The target was an HPF/RaiA family ribosome-associated protein from Bacteroidota.

Target sequence: MKIQFNTDKTIIGDERHEDFFTSQIATELDRFQSHISRIEAHLSDENGKKKGIGDMRCLLEARIEGKQPIAVSFQANTMEQAVSGALEKLKASLNTIIGHMQNH

Starting nanobody, numbered sequentially along the chain: QVQLQESGGGLVQAGGSLRLSCTTSGLKFRIYVMSWFRQAPGEEREFVGAIFGGRGSTDYADSVKGRFTISRDNAKNTFYLQMNSLKTEDTAVYYCAATSGLDYDDPDAYDYWGQGTQVTVSS

The two are predicted to dock like this:
Amino acid sequence: MKIQFNTDKTIIGDERHEDFFTSQIATELDRFQSHISRIEAHLSDENGKKKGIGDMRCLLEARIEGKQPIAVSFQANTMEQAVSGALEKLKASLNTIIGHMQNH
Amino acid sequence: QVQLQESGGGLVQAGGSLRLSCTTSGLKFRIYVMSWFRQAPGEEREFVGAIFGGRGSTDYADSVKGRFTISRDNAKNTFYLQMNSLKTEDTAVYYCAATSGLDYDDPDAYDYWGQGTQVTVSS
């Protein structure tokens, strides 16, 4: 499973942010790793010019072997919450898809 | 339950070296940022450095860059602080800590702390 993590230019990100979030994604999706060829993650600031409430959005796209890609997104106040929320949505979709395959 | 325990503190002469260990249990390094903080008498806890759980990216306070190095041994559930070229101003109680967030230089962001180990640097 290959993981690509990207941020838009309005977010201060560095190698440590990529290290942190790539590890989170890999750990949370480990049990699906035999079914997923690639995860693309995009983190963006929906309110980059506004002060006050930060609107972070995480978009996750999973490329599943033999299936159409799944894409989910989640918006939250922090980068951590946006990634965690998107991961929960993706895991729910993957549980359904993988569960149907294994339950005959 | 998560537990952290520091060891390796002691008395050392200025210019000397010391290695601290933080042994952990109940914690998966991969999803945490592991850090060292220090506290001198009458001061607030000061960030020393951090190591990320994934690829092992590190960050250090300016006051220790080039003298201190953080490393880890996943097989032993242990991470280390190698302190070289020690100065009297490095005298403090050293704490290891873990967080699952990105505010790793803020002590208020940490959920798990060790008990501390005393490092004393004599002139």

All structures and effects on binding here were computed, not measured, so they are at best plausible estimates.

The first candidate, L102→I in the nanobody's CDR3, gave a large predicted loss. Leucine had nestled against the target's H17, F20, F21 and E80, with its backbone hydrogen-bonded to E80, whereas the isoleucine version could not be placed reliably. Isoleucine is just as hydrophobic but branches closer to the backbone, so this largely aromatic patch probably selected for shape.

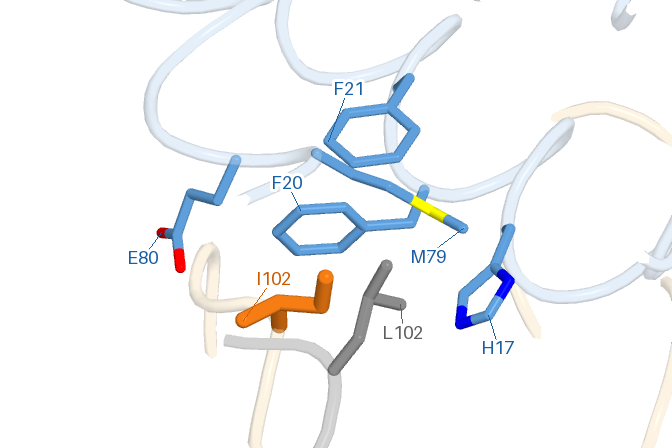
L102→I near target H17, F20, F21, M79 and E80, with the old side chain gray, the new one orange and the target's residues blue. Dashes in these pictures mark polar contacts in a single prediction; some don't hold up in repeat predictions, and the text doesn't count them.

Combining I31→S in CDR1 with F52→S in CDR2 reduced predicted binding. I31 had rested on target T27, and F52 on R16, D19 and F20. With two small polar serines the binding mode became uncertain, plausibly through lost hydrophobic packing, though their effects could not be separated.

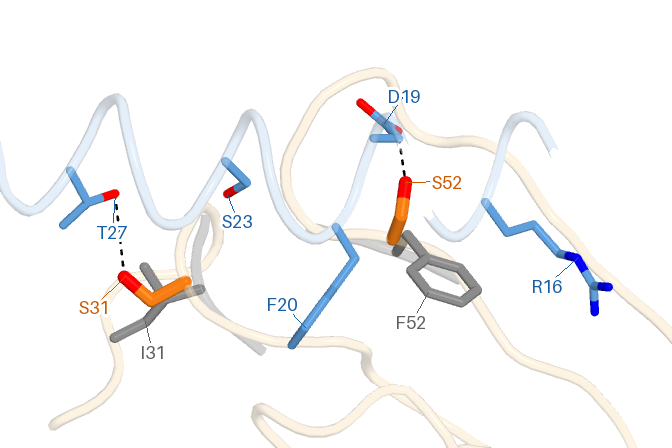
I31→S and F52→S with target R16, D19, F20, S23 and T27.

S57→T in CDR2 was predicted to be beneficial. Threonine kept serine's packing on target R16 and D19 and both its side-chain and backbone hydrogen bonds to D19, while also reaching E15. The backbone of binder R30 gained a hydrogen bond to target S23 as well. The extra methyl seemed to add packing without sacrificing the hydroxyl, and this candidate became the template, the design on which further mutations were made.

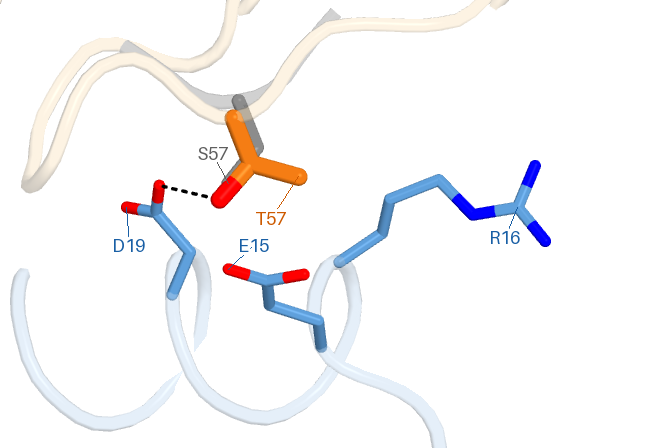
S57→T beside target E15, R16 and D19.

With F52→G, the modelled interaction got much weaker. The ring that had covered target R16, D19 and F20 in the starting design was gone, and no dependable arrangement emerged. Glycine likely left a gap and loosened CDR2.

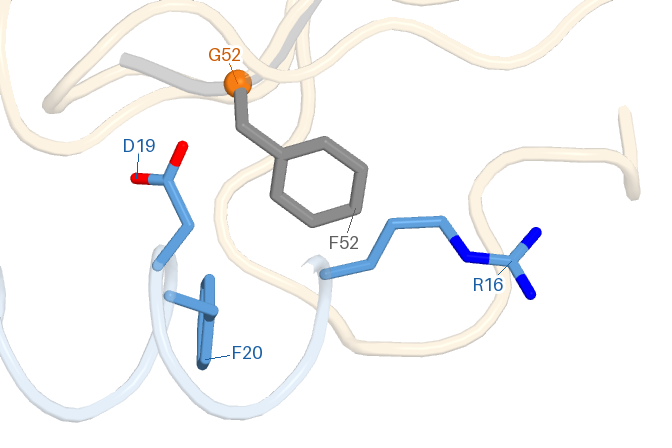
F52→G, overlaid on the earlier design's pose, with target R16, D19 and F20.

G56→L, also in CDR2, was predicted to be deleterious. Leucine kept the backbone hydrogen bond to target D19 but added no contacts of its own. Binder R30 lost its hydrogen bond to S23 and binder R55 lost one to the E15 backbone, although the loop picked up contacts from G54 to S23 and from R55 to E18. These shifts suggested that the turn preferred glycine's flexibility.

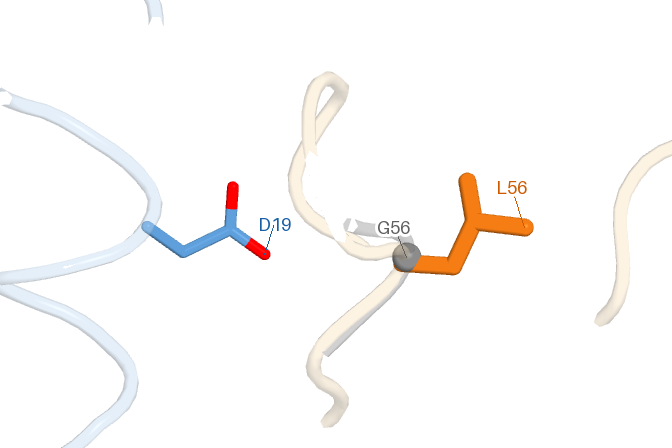
G56→L next to target D19.

Pairing K28→P in CDR1 with G101→R in CDR3 left predicted binding unchanged. Neither lysine nor proline at 28 touched the target consistently, and position 101 merely traded a glancing contact with target F20 for one with E80. The template stayed as it was.

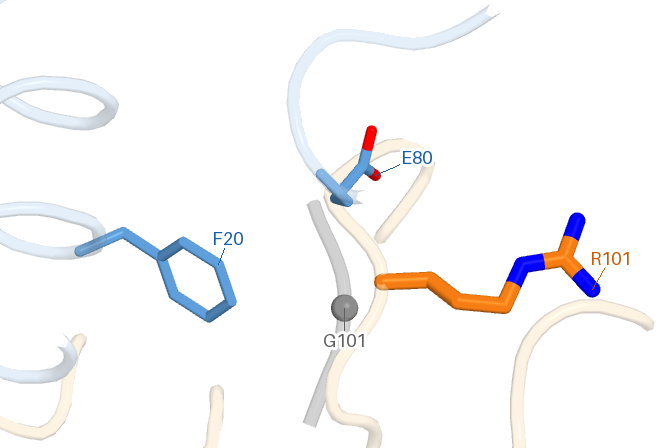
G101→R with target F20 and E80.

G53→W in CDR2 brought a predicted loss. Glycine had only grazed target D19, but with tryptophan the complex had no convincing geometry. The bulky indole may have disturbed the loop that wrapped around that aspartate.

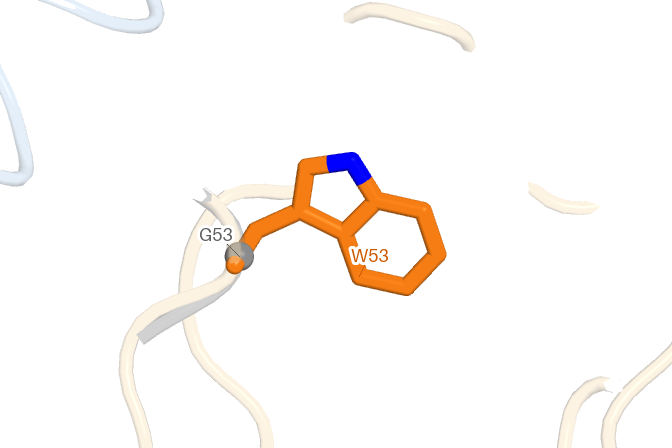
G53→W, with no target residue near enough to be drawn.

For R30→G in CDR1, the prediction was neutral. The hydrogen bond to target S23 came from the backbone, so glycine could still make it, and the arginine side chain appeared dispensable. The mutation was not retained here.

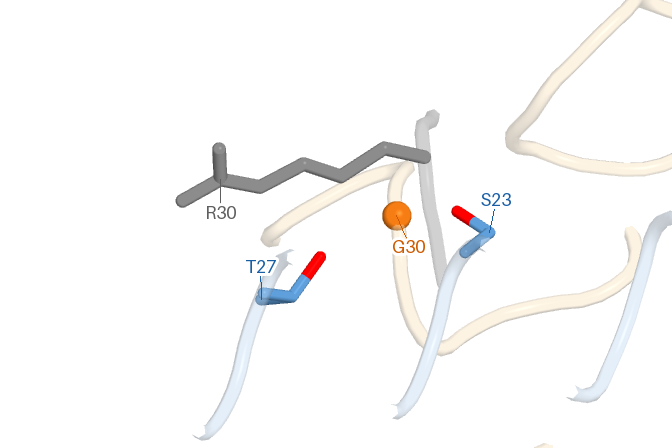
R30→G beside target S23 and T27.

G101→R on its own made no real difference to predicted binding. Arginine again brushed target E80 in place of glycine's slight contact with F20, and binder R55 gained packing on E18. The opposite charges of R101 and E80 formed no salt bridge, and the template was kept.

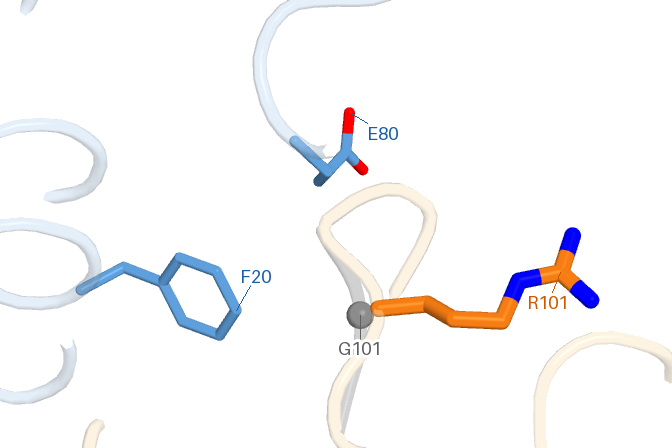
The single mutation G101→R, shown with target F20 and E80.

A candidate carrying R30→Y and, in CDR3, Y104→D showed a steep predicted loss. The template's R30 backbone had bonded to target S23 and its Y104 to R16, but the variant found no trustworthy fit. Aspartate might have been too short to replace tyrosine despite its attraction to arginine, or the new ring at 30 might have crowded CDR1. Either mutation could have been responsible.

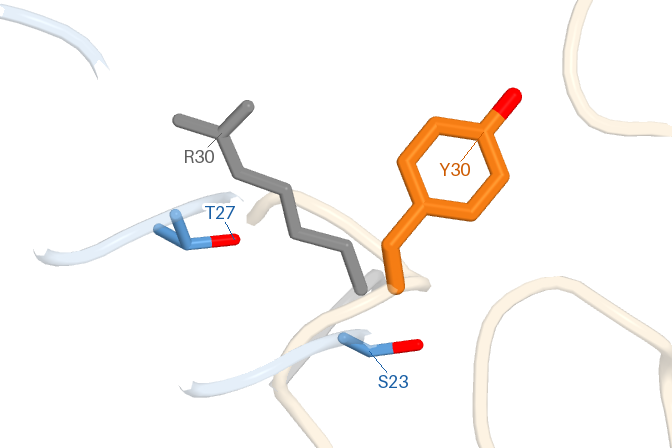
R30→Y near target S23 and T27.

When V33→I in CDR1 was combined with G101→R, predicted binding improved. Isoleucine lay against target F20 as valine had, and its additional carbon may have fitted the ring more snugly. R101's light touch on E80 and binder R55's packing on E18 had both appeared in the neutral G101→R candidate. That pointed to V33→I, either alone or in cooperation with the arginine. Both mutations entered the template.

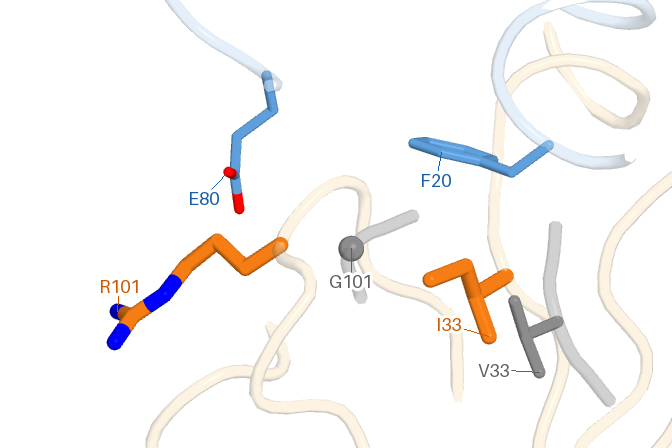
V33→I and G101→R with target F20 and E80.

The modelled interaction weakened with Y32→W in CDR1. Tyrosine had skimmed target F20, while tryptophan made no lasting contact, although the backbone of binder G54 gained a hydrogen bond to S23. Such small contact changes did not clearly explain the loss.

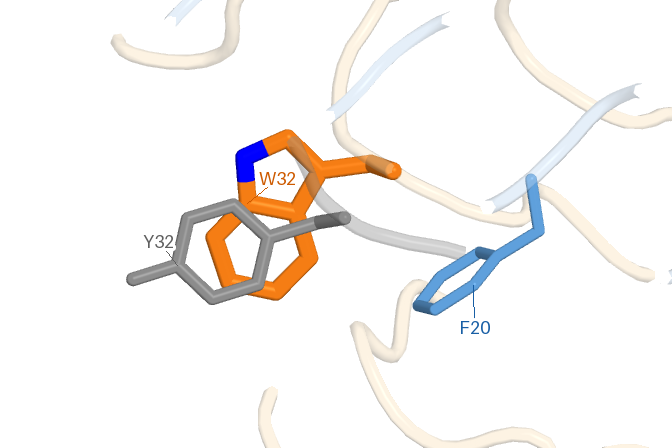
Y32→W near target F20.

R101→L was predicted to be neutral. Leucine made only marginal contact with target E80, just as arginine had, which suggested that charge mattered little at this edge of the interface. R101 stayed in the template.

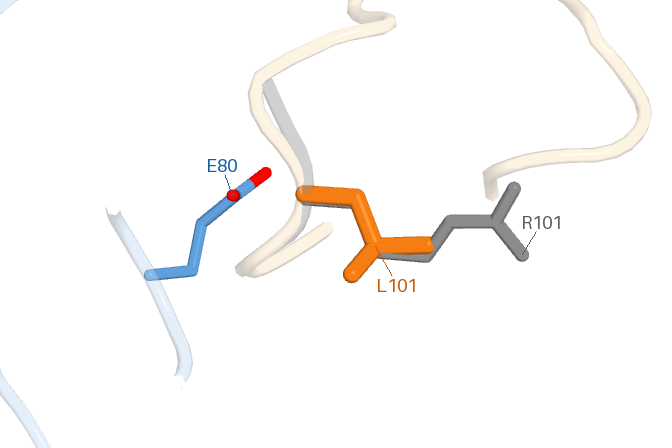
R101→L beside target E80.

R30→G, made on the template containing I33 and R101, produced a predicted gain. Glycine preserved the backbone hydrogen bond to target S23 and added a backbone-to-backbone bond with Q24, perhaps because its flexibility let CDR1 settle closer to the helix. The same mutation had been neutral earlier, so its benefit apparently depended on the surrounding sequence. It was carried forward.

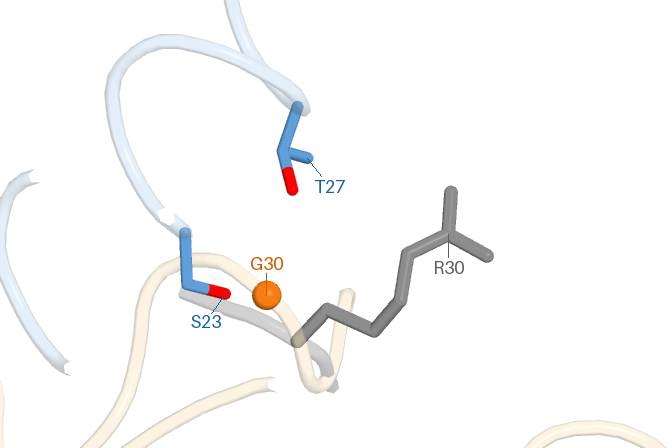
R30→G in the template containing I33 and R101, with target S23 and T27.

Together, R55→S and T57→E in CDR2 sharply reduced predicted binding. R55 had packed on target E18 and D19 and formed a salt bridge with E18, while T57 had packed on E15, R16 and D19 and hydrogen-bonded to D19. The variant had no well-defined placement. Removing a positive charge and adding a negative one beside three acidic residues probably caused repulsion, though neither mutation was tested alone.

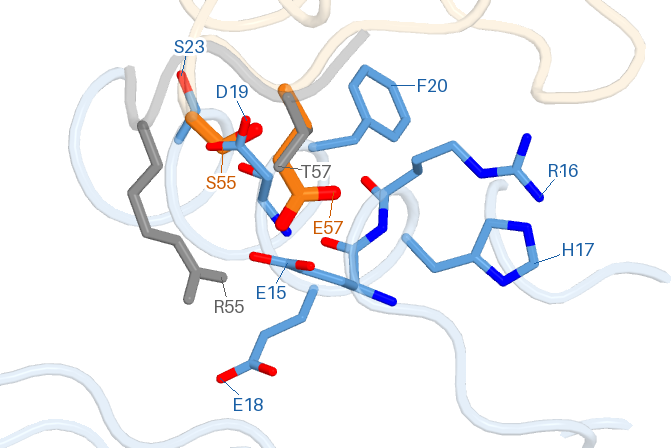
R55→S and T57→E, overlaid on the earlier design's pose, with the target stretch from E15 to F20, plus S23.

T57→Y was predicted to be strongly deleterious. Tyrosine still lay against target E15, R16 and D19 but lost both of threonine's hydrogen bonds to D19. Binder G53 also lost its bond to D19, G30 its bond to Q24, and R55 its packing on E18, while F52 gained packing on F20. The large ring seemed to unsettle the hydrogen-bond network, and its hydroxyl was presumably too far out to substitute for threonine's.

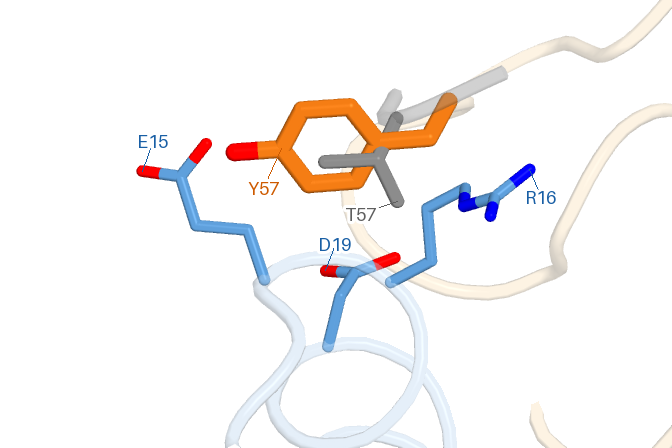
T57→Y against target E15, R16 and D19.

The best design carried R30→G, V33→I, S57→T and G101→R. Its predicted binding was far better than that of the starting nanobody, with moderate confidence in the modelled interface.

Final sequence: QVQLQESGGGLVQAGGSLRLSCTTSGLKFGIYIMSWFRQAPGEEREFVGAIFGGRGTTDYADSVKGRFTISRDNAKNTFYLQMNSLKTEDTAVYYCAATSRLDYDDPDAYDYWGQGTQVTVSS

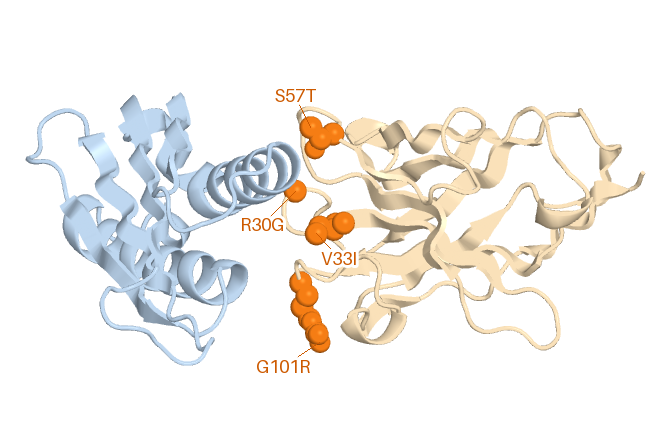
The whole final complex, with the target pale blue, the nanobody pale orange and the side chains that differ from the start as orange spheres.

Overall, the predictions favored a binder that surrounded target D19 with backbone hydrogen bonds from CDR2 positions 53 to 57, with glycines at 53 and 56 and a small hydroxyl side chain, preferably threonine, at 57. Complementary charges flanked this anchor: binder R55 paired with target E18, and binder D59 with R16, which also met the nanobody's F52 ring and Y104 hydroxyl.

On the hydrophobic side, the models preferred leucine at 102 against target H17, F20, F21 and M79, and isoleucine at 33 on F20. Binder I31 packed along target Q24, T27 and E28, while glycine at 30 supplied backbone bonds to S23 and Q24. Position 101 tolerated very different side chains.

The changes to avoid, by these predictions, were isoleucine at 102, stripping the ring from 52, tryptophan at 32, and bulky side chains at 53, 56 or 57. On the evidence of a paired mutation only, making CDR2 more negative opposite the target's acidic patch was also disfavored.